A proline in a loop between helices is the landmark of this site on a bacterial DUF1844 domain-containing protein. Beside it lies a helical surface of hydrophobic and charged side chains. Every structure and outcome here is computed, and no binding has been measured.

Target sequence: MEAPEKASQEEPREKKTAASAGLPEISFSAFVISLSTQALMHLGEIANPLSGKVETDIPVAKQLIDIIGVLREKTRGNLDSGEEKLMDDVLFDLRMRYVEAVKKK

Starting design, a 94-residue minibinder: QKRRSKFLDKLVEAFKKIFKLVMEIDPDDEEEMEKFMEELEKIYEEVAEAAEEDGLNAKEIAEQIKQFFLQYFATVLLAKLKKKLLKKKKKKKQ

The predicted pose of the binder on its target:
Amino acid sequence: MEAPEKASQEEPREKKTAASAGLPEISFSAFVISLSTQALMHLGEIANPLSGKVETDIPVAKQLIDIIGVLREKTRGNLDSGEEKLMDDVLFDLRMRYVEAVKKK
Amino acid sequence: QKRRSKFLDKLVEAFKKIFKLVMEIDPDDEEEMEKFMEELEKIYEEVAEAAEEDGLNAKEIAEQIKQFFLQYFATVLLAKLKKKLLKKKKKKKQ
Repeated sequence: MEAPEKASQEEPREKKTAASAGLPEISFSAFVISLSTQALMHLGEIANPLSGKVETDIPVAKQLIDIIGVLREKTRGNLDSGEEKLMDDVLFDLRMRYVEAVKKK
Repeated sequence: QKRRSKFLDKLVEAFKKIFKLVMEIDPDDEEEMEKFMEELEKIYEEVAEAAEEDGLNAKEIAEQIKQFFLQYFATVLLAKLKKKLLKKKKKKKQ
């Protein structure tokens, strides 16, 4: 008698490991850019894609910038040179934009 | 003396361009959609170039920015299409 010894066990597991086929890989730089984009939206620089309008919310923008600042400190010593430069450039630019936005009122 | 990032200036400019393009596109016109996808590639390349000029890893950043631009484009387009569908429902209700 032939045992149905797992002829049906060729698992399609290879297909599930193809991350590039289903989901893009997330990098630290992508995460920082995403937070920066959200901060820019709340600073009034970019339109909210859902409403189609510029919706300024300075307190939320500051909170996002502060979160990026926390990330900068928590990742110190663990970033490559490109990531470090991105963090420093983003924080400086967003803080300048925040100050400008606050000065307008 | 530190100056503002050219990369972030170009990123803001890119999002403004994408928004304008989406508001002009007819999503039912496949030829227009293809043309605007080509314009999105040009916009992403401008931002990647600015990243390189700022000394950032342009190759790594370019791939991630492309995903953000596509996501932003799709979100604006879906909001536009939802508004179009609501207008059709109002005309049918009479």

All substitutions are in the binder. Each variant is made from, and compared with, the current lead, which at first is the starting design.

## Position 75

Thr75, in the binder's third helix, rests against target Pro49 and Leu50. What does Thr75 to Val do?

Prediction: The variant ranks lower and has no reliable binding pose. Valine is about the same size but lacks the hydroxyl, so polarity may matter here despite the hydrophobic neighbors.

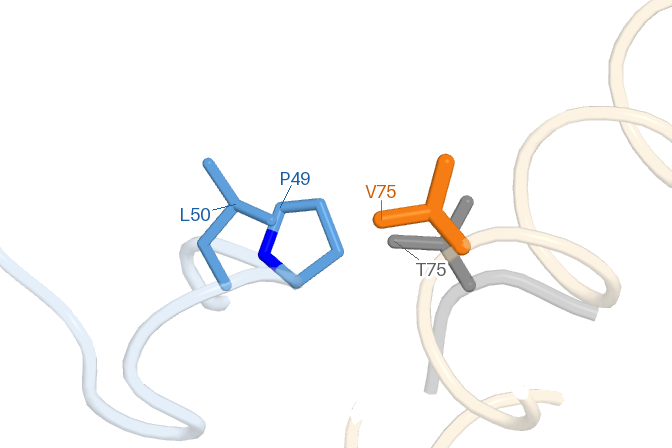
Thr75 to Val near target Pro49 and Leu50, with the old side chain gray, the new one orange and target residues blue. Only one of the repeated predictions is pictured each time, with dashes for its possible hydrogen bonds; a bond that most other predictions lack is treated as absent in the text.

## Positions 5, 12 and 79

Loop residue Ser5 contacts target Asp93 and makes a backbone hydrogen bond to it. Val12, in the first helix, meets target Leu40 and Glu45, while Ala79, in the third, grazes target Pro49 and Leu50. How do Ser5 to Asp, Val12 to Ile and Ala79 to Gly fare together?

Prediction: A large loss, with no dependable pose. Aspartate could repel target Asp93 and glycine could loosen the helix, but their effects cannot be separated.

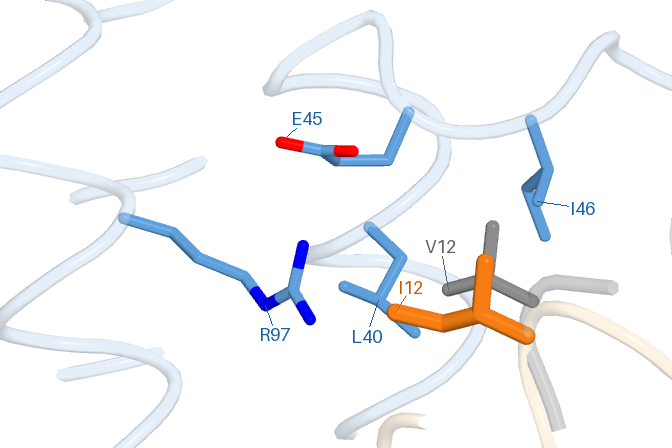
Val12 to Ile, with target Leu40, Glu45, Ile46 and Arg97.

## Positions 8 and 12

In the first helix, Leu8 lies against target Val90 and Asp93, and Val12 against target Leu40 and Glu45. What follows from Leu8 to Val with Val12 to Gln?

Prediction: The variant ranks far lower and cannot be placed with confidence. Shortening one side chain and making the other polar may thin the helix's hydrophobic face.

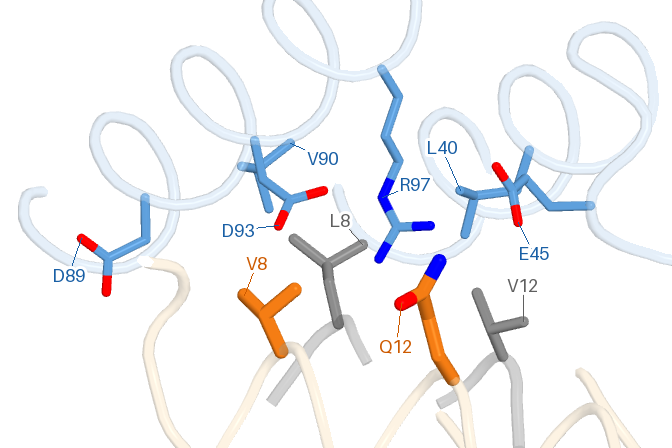
Leu8 to Val and Val12 to Gln, overlaid on the earlier design's pose near target Leu40, Glu45, Val90 and Asp93.

## Position 61

Ile61, in the third helix, only brushes target Ile33. Does Ile61 to Leu matter?

Prediction: It is harmless but no advance, and is not kept. Leucine lightly touches target Ser29 and Ile33, and binder Asp54 loses its backbone hydrogen bond to target Lys85. Such light contact probably tolerates either shape.

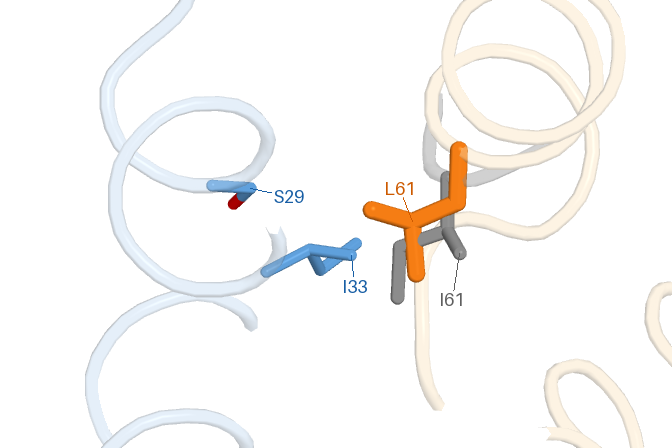
Ile61 to Leu, with target Ser29 and Ile33.

## Position 16

Lys16, in the first helix, just reaches target Glu45. What happens with Lys16 to Arg?

Prediction: A gain, and this becomes the current lead. Arginine forms a salt bridge with target Glu45 and hydrogen-bonds to its backbone, probably because the broad guanidinium group can serve both at once. Elsewhere, binder Glu60 hydrogen-bonds to target Ser27, and binder Ile61 settles against target Ile33.

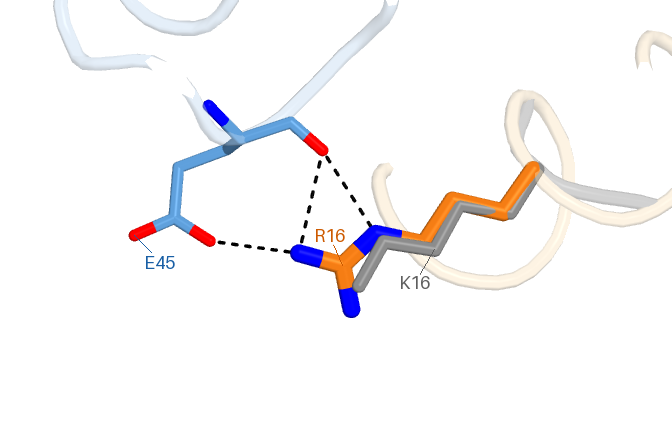
Lys16 to Arg beside target Glu45.

## Positions 4 and 16

Loop residue Arg4 now only skims target Asp93, while Arg16 holds target Glu45. What is the effect of Arg4 to Gln with Arg16 to Tyr?

Prediction: Strongly negative, with no trustworthy pose. Tyrosine cannot make the salt bridge, a plausible cause, although both substitutions remove positive charge near acidic target residues.

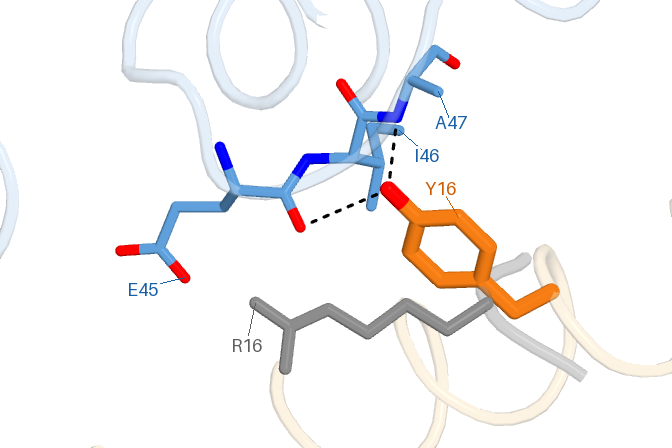
Arg16 to Tyr, with target Glu45, Ile46 and Ala47.

## Position 75 again

Thr75 still sits against target Pro49 and Leu50. How does Thr75 to Phe compare?

Prediction: It ranks lower. The ring touches target Leu50 but not Pro49. Binder Tyr72 loses target Met41, binder Lys83 loses its hydrogen bond to the backbone of target Ser51, and binder Glu60 nears the like-charged target Glu83. Together with the valine result, this suggests that a small polar residue suits the spot.

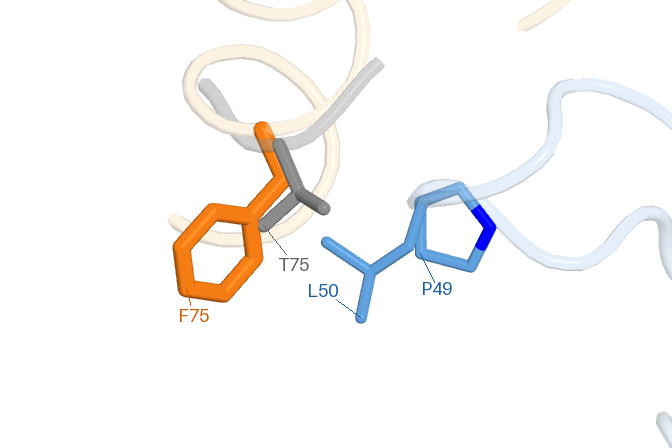
Thr75 to Phe, with target Pro49 and Leu50.

## Positions 37, 67 and 68

Met37, in the second helix, has no consistent target contact. In the third, Gln67 grazes target Pro24, and Phe68 covers target Ala30, Ile33 and Ser34. What comes of Met37 to Glu, Gln67 to Phe and Phe68 to Glu?

Prediction: A large loss, leaving the pose uncertain. The set removes an aromatic contact and adds negative charge, but no single substitution can be blamed.

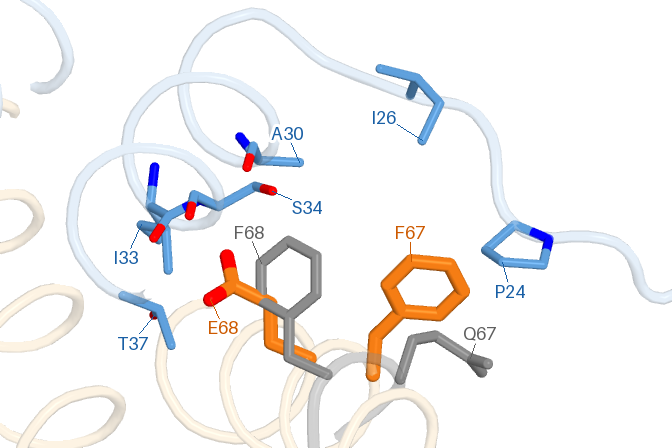
Phe68 to Glu and Gln67 to Phe, overlaid on the earlier design's pose near target Pro24, Ala30, Ile33 and Ser34.

## Position 64

Gln64, in the third helix, contacts target Ala30. What does Gln64 to Ile bring?

Prediction: A large gain, making this the current lead. Isoleucine spans target Ser29, Ala30 and Ile33, and its branched hydrocarbon likely fits this mostly nonpolar patch better than an amide does. Binder Glu60 shifts its hydrogen bond from target Ser27 to Ser29, while binder Ile61 and Phe68 give up target Ile33 and Ala30, respectively.

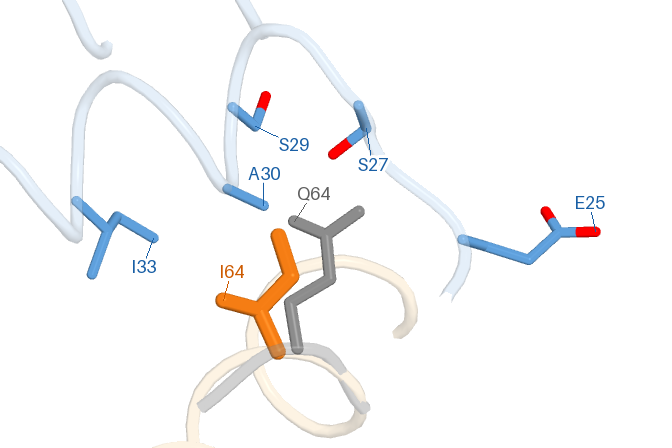
Gln64 to Ile, with target Ser29, Ala30 and Ile33.

## Positions 19, 56 and 72

Phe19, in the first helix, lies on target Ala47 and Gly52, and loop residue Leu56 on target Lys85 and Leu86. Tyr72, in the third helix, meets target Met41, Ile46 and Pro49 and hydrogen-bonds to the backbone of Ala47. How do Phe19 to His, Leu56 to Lys and Tyr72 to Leu fare?

Prediction: The variant ranks far lower, without a credible pose. Reduced hydrophobic packing, a lost hydrogen bond and a positive charge beside target Lys85 could each contribute.

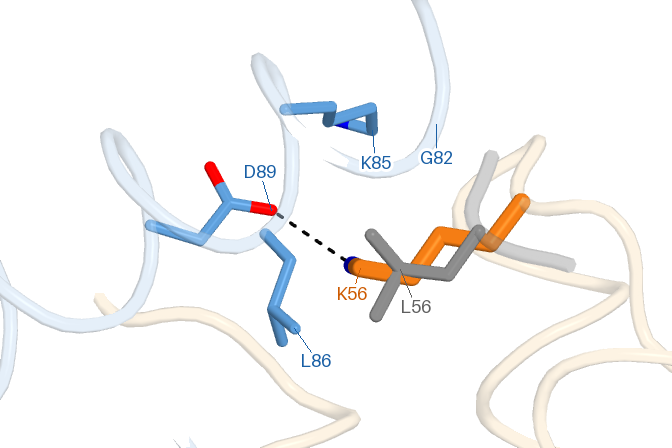
Leu56 to Lys, with target Gly82, Lys85, Leu86 and Asp89.

## Position 68

Phe68 now rests on target Ile33 and Ser34. What does Phe68 to Tyr change?

Prediction: It is harmful. Tyrosine keeps target Ser34 but loses Ile33, while binder Arg4 picks up target Arg97. The added hydroxyl may push the ring away from its hydrophobic partner.

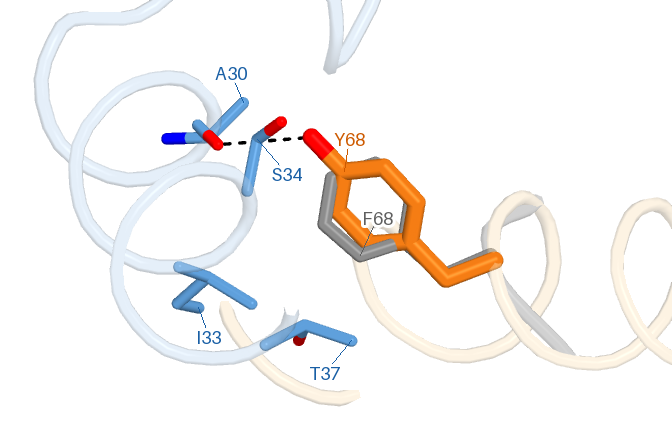
Phe68 to Tyr, with target Ala30, Ile33, Ser34 and Thr37.

## Positions 8 and 66

Leu8 touches target Val90, Asp93 and Leu94, whereas Lys66, in the third helix, has no lasting target contact. What is the effect of Leu8 to Met with Lys66 to Glu?

Prediction: Positive, and both pass into the current lead. Methionine contacts target Leu40, Asp93 and Leu94, and Glu66 stays off the interface. Binder Ile61 gains target Leu86, while binder Ser5 loses its backbone hydrogen bond. Methionine's flexible reach may help, but so may the charge reversal.

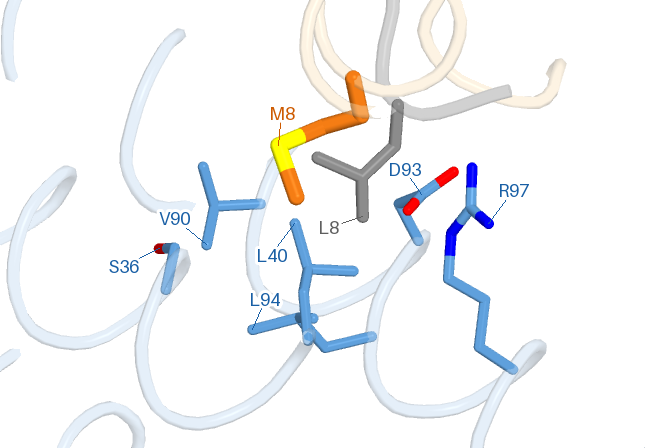
Leu8 to Met, with target Leu40, Val90, Asp93 and Leu94.

## Positions 11, 68 and 79

Leu11, in the first helix, brushes target Thr37 and Leu40. Phe68 lies on target Ile33 and Ser34, and Ala79 grazes target Pro49 and Leu50. What follows from Leu11 to Phe, Phe68 to Glu and Ala79 to Met?

Prediction: The variant ranks higher and becomes the current lead. Phe11 fits against target Ile33 and Leu40, Glu68 keeps Ile33 and hydrogen-bonds to Thr37, and Met79 reaches Ser51 and Gly52. Binder Met8 loses target Leu40, and binder Arg16 nears the like-charged target Arg97.

Glu68 also appeared in an earlier, much lower-ranking set, so context seems to matter. Phe11 may supply the hydrophobic cover that position 68 gives up, though no substitution is isolated here.

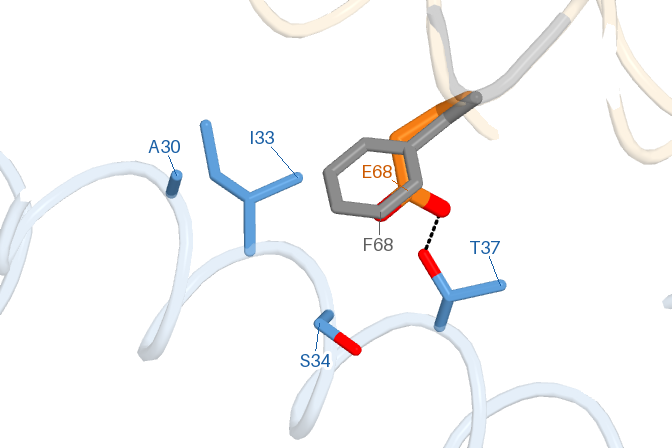
Phe68 to Glu, with target Ala30, Ile33, Ser34 and Thr37.

## Position 11

Phe11 sits against target Ile33 and Leu40. What happens with Phe11 to Glu?

Prediction: A large loss. Glutamate hydrogen-bonds to target Thr37 but abandons the ring's contacts. Binder Glu60, Glu68 and Tyr72 also lose target Ser29, Ile33 and Met41, respectively. A hydrogen bond apparently cannot repay placing a charge on this hydrophobic patch.

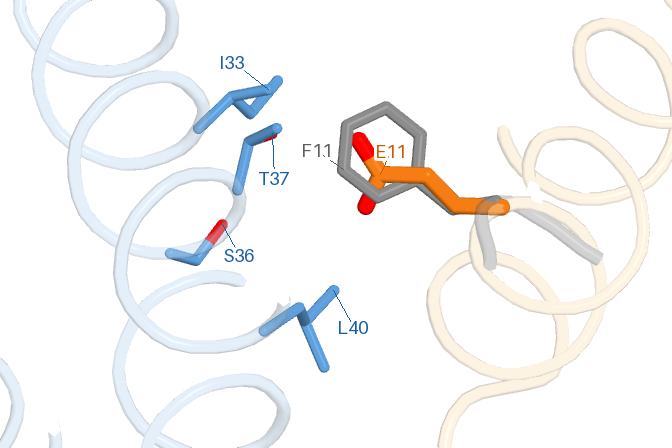
Phe11 to Glu, with target Ile33, Ser36, Thr37 and Leu40.

## Position 76

Val76, in the third helix, touches target Pro49. Does Val76 to Leu make a difference?

Prediction: Essentially none, and the current lead stands. Leucine keeps the proline contact, while binder Tyr72 gains packing with target Ala47 and binder Met79 loses target Gly52. These shifts may offset each other.

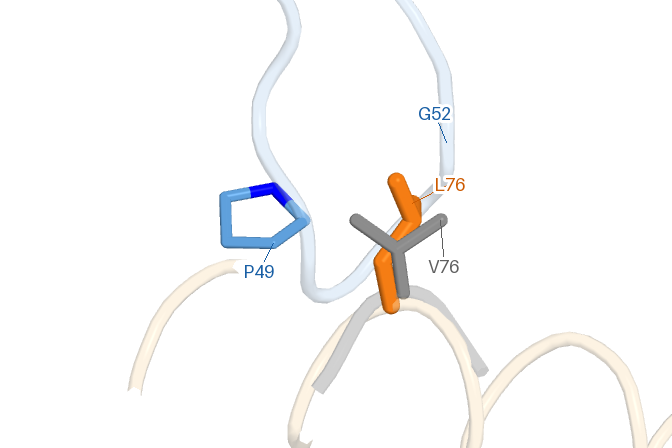
Val76 to Leu, with target Pro49 and Gly52.

## Positions 2, 12 and 35

Loop residue Lys2 leans on target Phe92, and Val12 on target Leu40. Lys35, in the second helix, has no regular target contact. What do Lys2 to Asn, Val12 to Thr and Lys35 to Met do?

Prediction: The effect is neutral, and the set is not kept. Asn2 lets go of target Phe92, and Met35 stays clear of the target. Thr12 retains target Leu40 and adds packing and a hydrogen bond with Arg97, perhaps balancing the lost contact.

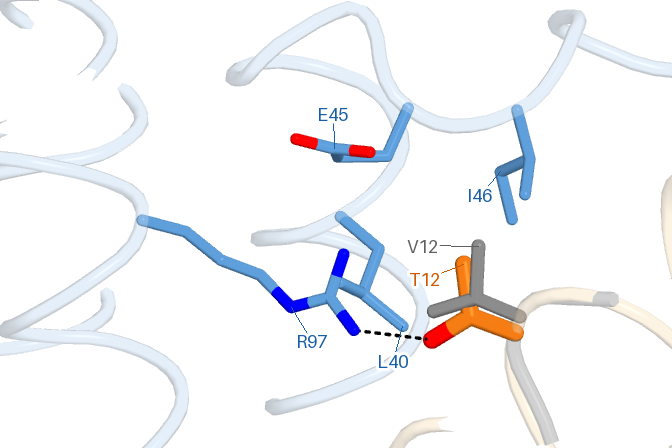
Val12 to Thr, with target Leu40, Glu45, Ile46 and Arg97.

## Positions 20, 75 and 76

Lys20, in the first helix, makes no stable target contact. Thr75 meets target Pro49 and Leu50, and Val76 meets Pro49. How do Lys20 to Ala, Thr75 to Pro and Val76 to Leu fare?

Prediction: The variant ranks lower. Pro75 only grazes target Leu50, and Leu76 only grazes Pro49. Binder Glu60 and Met79 lose target Ser29 and Ser51, respectively, although binder Met8 and Glu68 gain packing. Since Leu76 alone is harmless, suspicion falls on the helix-breaking proline, but Ala20 is not excluded.

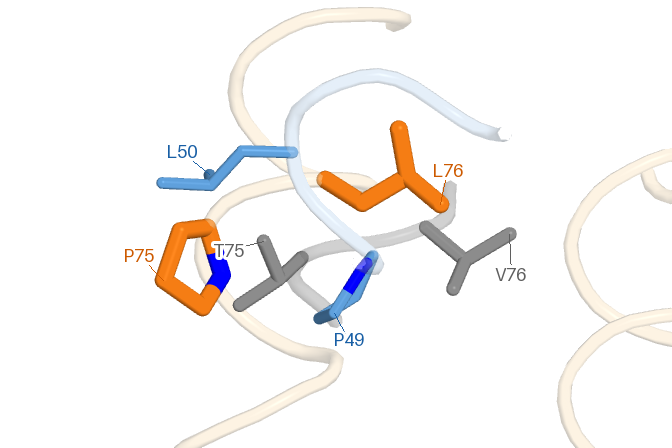
Thr75 to Pro and Val76 to Leu, with target Pro49 and Leu50.

## Position 67

Gln67 lightly touches target Pro24. What does Gln67 to Phe do alone?

Prediction: No real change, so it is not kept. The ring finds no consistent target contact, suggesting that this position lies outside the working interface.

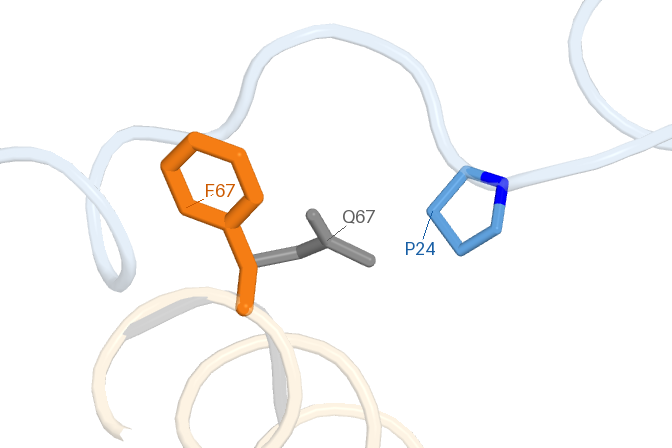
Gln67 to Phe near target Pro24.

## The final design

The best design overall carries Leu8 to Met, Leu11 to Phe, Lys16 to Arg, Gln64 to Ile, Lys66 to Glu, Phe68 to Glu and Ala79 to Met. It ranks far higher than the starting design, and its interface is confidently predicted.

Final sequence: QKRRSKFMDKFVEAFRKIFKLVMEIDPDDEEEMEKFMEELEKIYEEVAEAAEEDGLNAKEIAEIIEQEFLQYFATVLLMKLKKKLLKKKKKKKQ

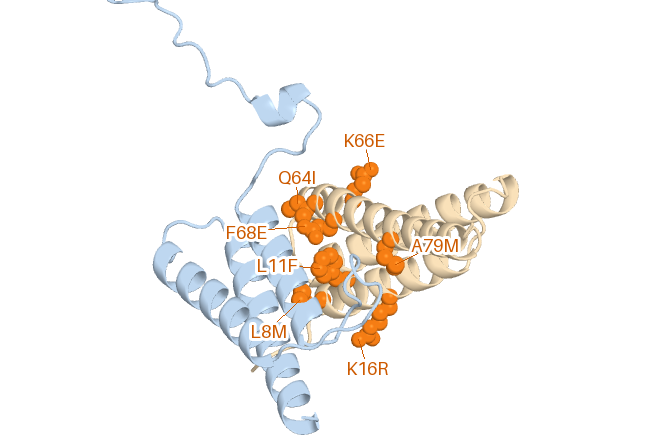
The final complex, with the target pale blue, the binder pale orange and side chains that differ from the start as orange spheres.

## What this target wants

The predictions favor hydrophobic cover around target Ile33 and Leu40, most clearly from a branched side chain at binder position 64 and an aromatic ring at 11. They also favor arginine at 16, paired with target Glu45. With Phe11 present, position 68 accepts a glutamate that hydrogen-bonds to target Thr37.

Around the target's Pro49 loop, the modelled interface uses aromatic Phe15, Phe19 and Tyr72, small polar Thr75, valine or leucine at 76, and the long Met79. Binder Met8 and Leu56 supply hydrophobic contacts near target Leu94 and Leu86. Apart from 75 and 76, these positions are not tested singly.

The predictions disfavor glutamate at 11, tyrosine at 68, and valine, phenylalanine or probably proline at 75. Combinations that remove Arg16, or replace Phe19, Leu56 and Tyr72 together, are also expected to bind much less well.